# Designing a minibinder for a DUF1819 family protein

The target is a DUF1819 family protein from Roseburia inulinivorans.

Target sequence: MLWHPIDRLEYMNHLTSFNITTTVKYTENEILKKTGLSQAAFHRKAIDAFLAGDQKIDRRLKIKEISNPEYVKRSFKELIYLDDERRKLLEPIMERENVGITVVLFQALYDYCFEMASVLDHDVVKNIIEGNYTL

Starting binder sequence: MRDPRLELARALLRVYRSSEGNLERAAEEAAALVERLTSAEEVRSLVFLFFAFFGGDRVDSERAARRFLRRVESARRRQRRLRARR

Predicted complex (target, then binder):
């Protein structure tokens, strides 16, 4: 164990999972490699950017029927440490948009990955565009 | 000096959401923004990336991106003509 027992329990209580697309996951991984940011720091930056922005949720993420052609399949399970302060700031958005926390977290990461893709080399961006990658 | 690619990325996300998926409206607003930016290659790359991110269905995202770029270019020409007549 690398933590004090109380610190570990608090960490586990804040651990949240949400599903994301493989495109977003690959893009995140490449940005982390390029920038040297930790995943946790990247997640916090993504949430903070979302909170500072328009706080809107893509209508397609509200579609739950997988037979709907606009359904966004999200097959990668991402883990995030979500502190209480950020969780409280996201709750009004969940209520206004009528979505769960996992949809808000995906939207935040989606937007931030799209914005931060500017740091990536051209060949990496081409691979993302063409779907030429594996996880 | 601000990062023009980052500004364009943020603008595309905002424009698409404010148009509620109406691609003609989104292209019109994007045309005005792109007119202030200088790199056609950067705009093209960003639009292709946007549609690659667009959804898990990735259903012919290249065609969707090319269609959107044509709409943006058409809107740009119209806006330039209107401004020139003032």
């Amino acid at each position: 164990m690398l933590w004090h027992p109380i610190d570990r329990l608090e960490y586990m209580n804040h651990l949240t999972s949400f599903n994301i697309t493989t495109t977003v996951k690959y893009t995140e991984n490449e940005i982390l490699k390029k920038t040297g940011l930790s995943q946790a720091a990247f997640h916090r930056k993504a949430i903070d950017a979302f909170l500072a922005g328009d706080q809107k949720i893509d209508r397609r993420l509200k579609i739950k029927e997988i037979s709907n052609p606009e359904y966004v399949k999200r097959s990668f399970k991402e883990l995030i440490y979500l502190d209480d302060e950020r969780r409280k700031l996201l709750e009004p958005i969940m209520e206004r948009e009528n979505v769960g926390i996992t949809v808000v977290l995906f939207q935040a990461l989606y937007d931030y990955c799209f914005e931060m893709a500017s740091v990536l080399d051209h060949d990496v961006v081409k691979n993302i565009i063409e779907g030429n990658y594996t996880l | 000096m601000r990062d023009p690619r980052l500004e364009l990325a943020r603008a595309l996300l905002r424009v698409y959401r404010s148009s509620e998926g109406n691609l003609e409206r989104a292209a019109e607003e994007a045309a005005a923004l792109v007119e202030r930016l200088t790199s056609a290659e950067e705009v093209r790359s960003l639009v292709f990336l946007f549609f690659a991110f667009f959804g898990g269905d990735r259903v012919d995202s290249e065609r969707a991106a090319r269609r959107f770029l044509r709409r943006v270019e058409s809107a740009r020409r119209r806006q330039r003509r209107l401004r020139a007549r003032r």

Every structure and binding outcome here is a computed prediction, not a measurement.

## The surfaces around target F114 and R60

Would mutating the binder from L to I at position 49 and F to H at position 54 tighten or loosen its predicted grip?

Result: Loosen it greatly, so the starting design remains the baseline. Binder I49 loses target I128 and I129, while binder H54 keeps a backbone hydrogen bond to target R60 but stops resting against it.

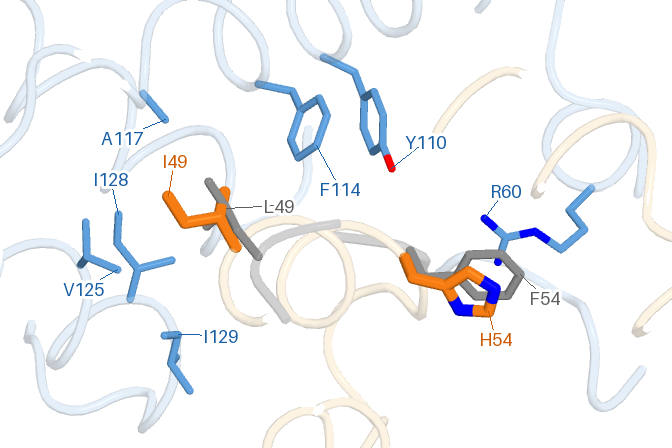
Binder L to I at position 49 and F to H at position 54 (old side chains gray, new orange) appear with target R60, F114 and I128 (blue). Each close-up shows one of several predicted models, with close polar atoms joined by dashes; the description keeps to bonds found in a majority of the models.

What is the predicted verdict on E to R at position 20 and L to I at position 46?

Result: Favorable, with stronger modelled binding, and both mutations enter the baseline. Binder R20 gains a backbone hydrogen bond to target R59, and binder residue 46 moves from target F114 to S118. Either could be responsible.

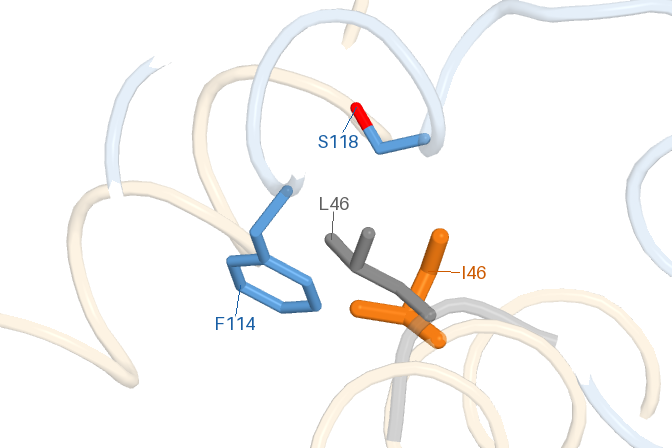
L to I at position 46 appears beside target F114 and S118.

Do A to G at position 9 and D to L at position 57 improve or worsen predicted binding?

Result: They worsen it sharply, and the baseline stands. Binder A9 rests on target F114, which glycine hardly reaches; glycine may also destabilize the helix. Binder position 57 has no lasting target contact either way.

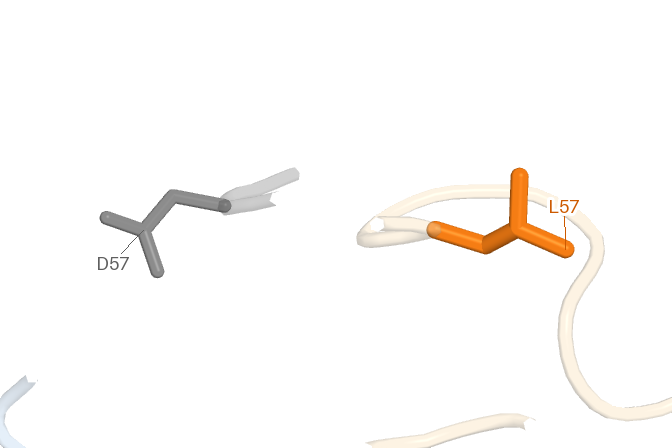
D to L at position 57 is shown with the old binder overlaid on the new pose and no target residue nearby.

What affinity change is expected from L to H at position 6, R to N at position 17 and S to F at position 45?

Result: A large decrease. This design cannot be placed reliably, so its contacts are unknown. Removing binder R17's salt bridge to target D111 is one plausible cost.

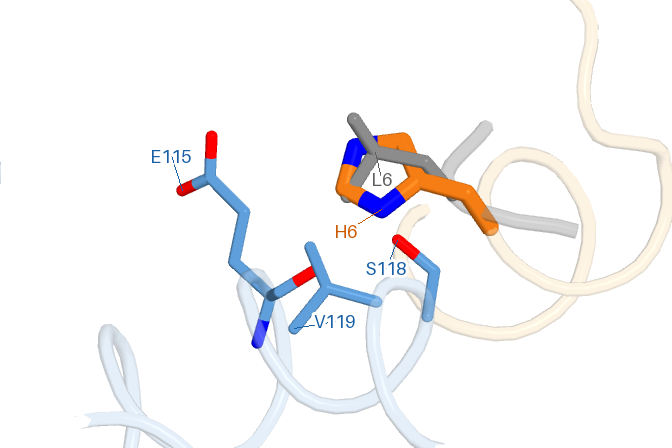
L to H at position 6 appears with target E115, S118 and V119.

Which way does predicted binding move with L to H at position 49 and F to E at position 54?

Result: Steeply downward. The binder shifts, and its H49 loses target S118 and I128. Binder E54 forms a salt bridge with target R60 and a hydrogen bond with Y110, but sits near the target's negative D58. Repulsion and lost nonpolar contact may outweigh those gains.

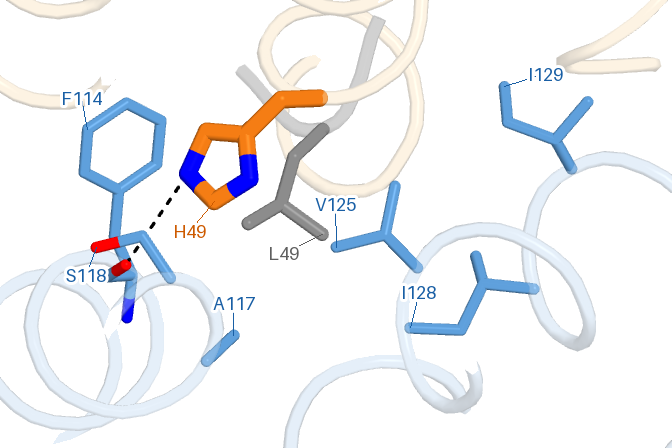
L to H at position 49 appears among target F114, A117 and V125.

Do S to R at position 45, F to Y at position 54 and R to P at position 58 reduce predicted affinity?

Result: No, predicted affinity increases, and all three join the baseline. Binder R45 hydrogen-bonds to the backbone of target L120 and lies against V125, which serine only grazes. Binder Y54 trades a backbone bond to target R60 for a hydrogen bond to target D58, nestling among R60, L61, V72 and Y110. Binder P58 makes little contact. No mutation can be credited alone.

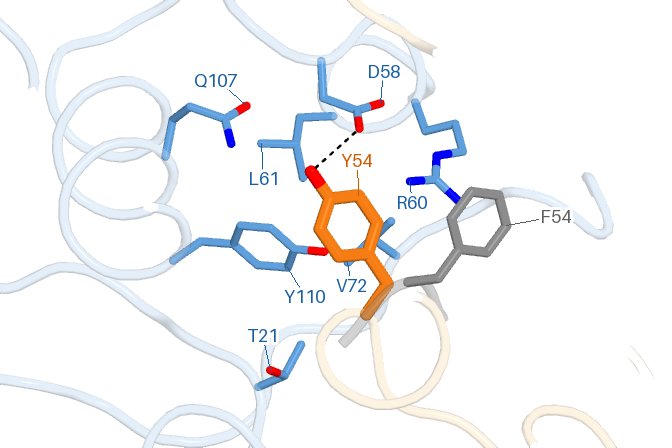
F to Y at position 54 appears with target D58, R60 and Y110, the old binder overlaid on the new pose.

## Target E115 and the neighboring nonpolar patch

Would R to H at position 10 and L to V at position 49 tighten or loosen the modelled grip?

Result: Loosen it greatly. No dependable placement emerges. In the baseline, binder R10 pairs with target E115 and binder L49 meets target F114 and V125; mostly neutral histidine and shorter valine may fill those roles poorly.

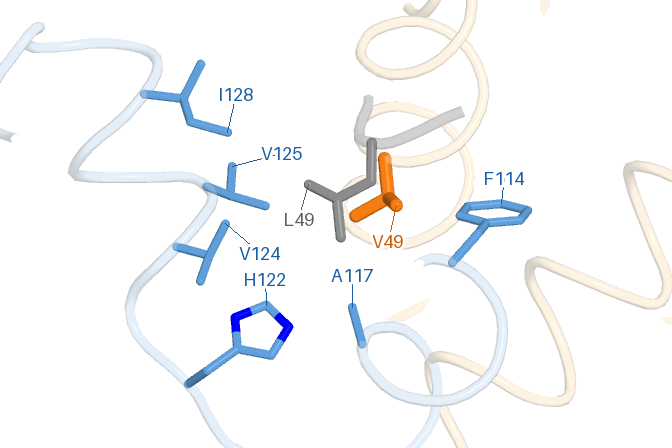
L to V at position 49 is overlaid on the earlier pose beside target F114 and V125.

What is the computed verdict on G to W at position 21, I to S at position 46 and F to L at position 48?

Result: Unfavorable, with much weaker predicted binding. The pose shifts. Binder S46 only skims target F114, binder L48 keeps target I129 but loses V125 and I128, and binder W21 finds no steady partner. The smaller side chains probably cover this patch less well.

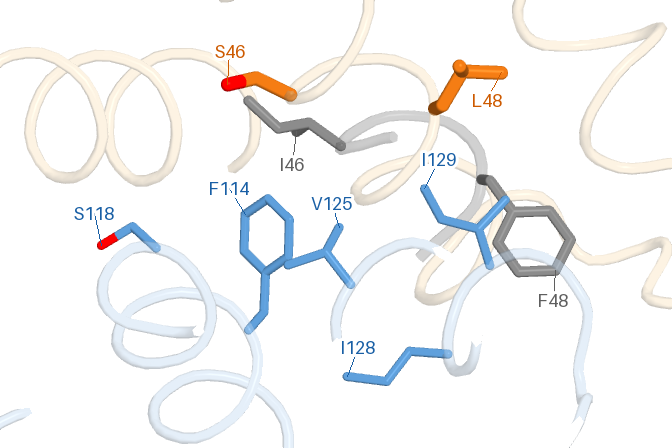
I to S at position 46 and F to L at position 48 appear with target F114, V125 and I129.

Do L to M at position 12, F to Y at position 53 and P to D at position 58 improve or worsen modelled binding?

Result: They worsen it greatly. Binder M12 loses target F114, binder Y53 loses target V24 while hydrogen-bonding to T27, and binder D58 meets target K73. The pose shifts, perhaps to accommodate a hydroxyl in a largely nonpolar pocket.

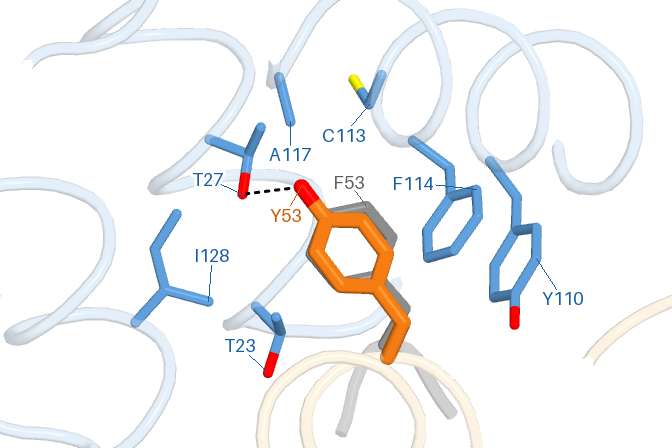
F to Y at position 53 appears among target T27, Y110 and F114.

## The rims near target D58 and L120

What affinity change is expected from L to W at position 6, R to W at position 17 and Y to H at position 54?

Result: A large decrease. The new placement is uncertain. Tryptophan cannot reproduce binder R17's salt bridge to target D111, and histidine may underfill the site of binder Y54.

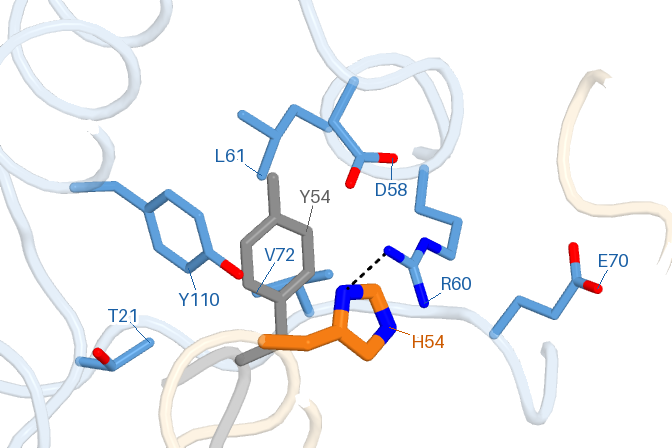
Y to H at position 54 appears with target D58, R60 and Y110.

Which way does computed binding move with L to K at position 6 and R to Q at position 45?

Result: Sharply downward. Binder K6 still touches target E115, but binder Q45 bonds to target H122 instead of the L120 backbone, and binder R5 loses target V119. Those backbone anchors may matter.

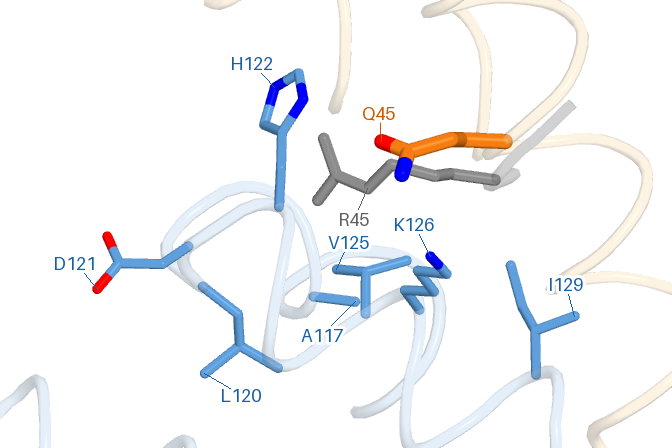
R to Q at position 45 appears beside target L120, H122 and V125.

Do R to D at position 5, R to A at position 45 and V to A at position 47 reduce predicted affinity?

Result: Yes, greatly. The design has no trustworthy placement. It removes the arginines that bond to the backbone of target V119 and L120, a likely cost, whereas binder V47 has no steady target contact to lose.

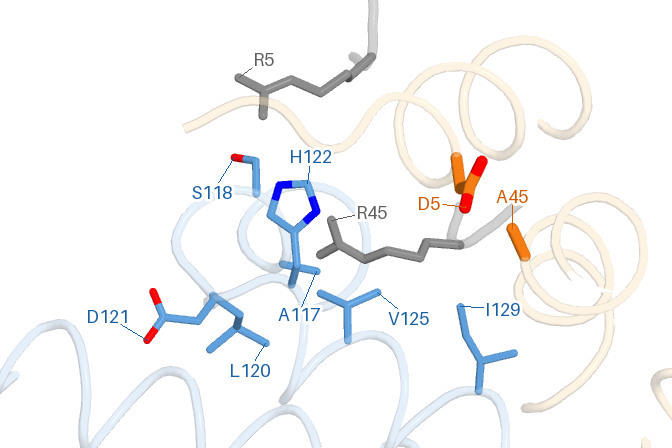
R to D at position 5 and R to A at position 45 appear with target S118, L120 and V125.

Would L to I at position 12, R to E at position 17 and Y to M at position 54 tighten or loosen the predicted grip?

Result: Loosen it greatly. Binder I12 loses target F114. Binder E17 gives up the salt bridge to target D111 and approaches the like-charged D58. Binder M54 keeps tyrosine's neighbors but lacks its hydrogen bond.

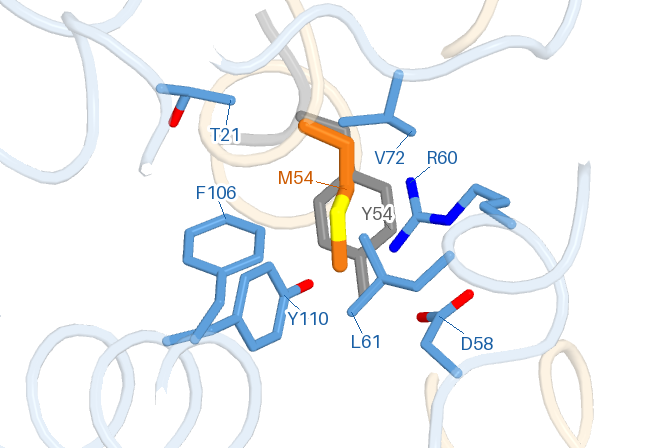
Y to M at position 54 appears among target D58, F106 and Y110.

## The central target helix and its flanks

What is the predicted verdict on R to I at position 10, I to E at position 46 and E to D at position 62?

Result: Strongly unfavorable. The new contacts cannot be read with confidence. Plausible costs are losing binder R10's salt bridge to target E115 and placing a charge beside target F114.

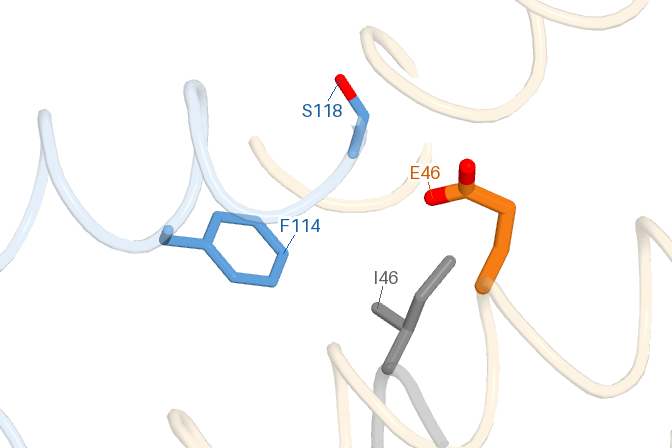
I to E at position 46 appears beside target F114 and S118.

Do L to M at position 13, F to A at position 48 and G to A at position 55 improve or worsen computed binding?

Result: They worsen it sharply. Binder M13 loses target Y110. Binder A48 merely brushes target I129, where phenylalanine covers V125, I128 and I129, and binder A55 makes no steady contact. Lost nonpolar coverage probably contributes.

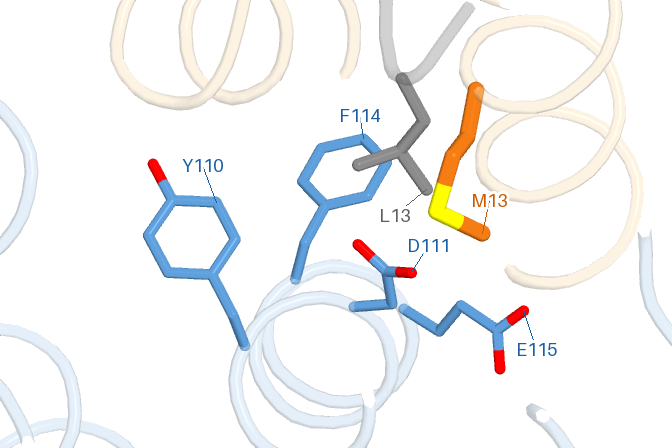
L to M at position 13 appears with target Y110, D111, F114 and E115.

What affinity change is expected from D to F at position 3 and Y to F at position 54?

Result: A large decrease. Binder F54 keeps the same neighbors but loses the hydrogen bond to target D58. The hydroxyl may matter, though it is not tested alone: binder F3 finds no partner, and nearby binder R5 loses target V119.

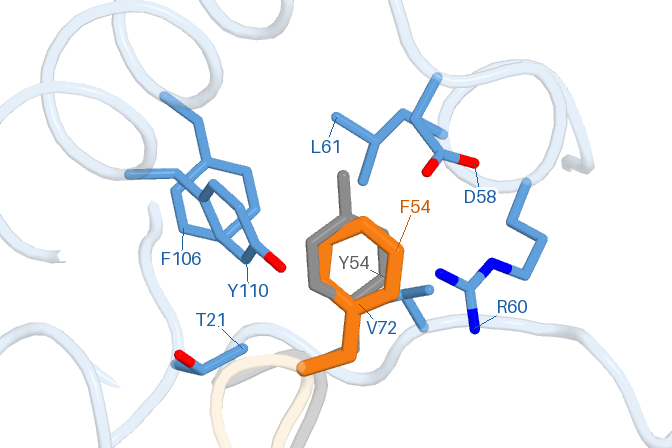
Y to F at position 54 appears among target D58, R60 and Y110.

## What this target wants

The best design, predicted to bind far better than the start, carries E to R at position 20, S to R at position 45, L to I at position 46, F to Y at position 54 and R to P at position 58.

Final sequence: MRDPRLELARALLRVYRSSRGNLERAAEEAAALVERLTSAEEVRRIVFLFFAFYGGDPVDSERAARRFLRRVESARRRQRRLRARR

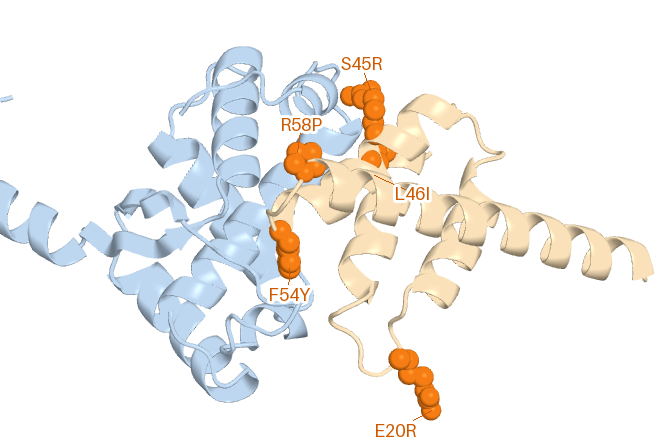
The final complex shows the target in pale blue, the binder in pale orange and the mutated side chains as orange spheres.

Because the mutations come in groups, individual preferences are inferences. The predictions favor a nonpolar core, with binder A9, L12, L13, I46, L49, F50 and F53 around target F114, and a large ring at binder position 48 covering target V125, I128 and I129. At binder position 54 they favor tyrosine, which combines aromatic contact with a hydrogen bond to target D58.

Around that core they favor arginines: binder R10 and R17 pair with target E115 and D111, while binder R5 and R45 reach the backbone of target V119 and L120. They disfavor shrinking the core side chains or making them polar, replacing those arginines, and bringing negative charge near target D58.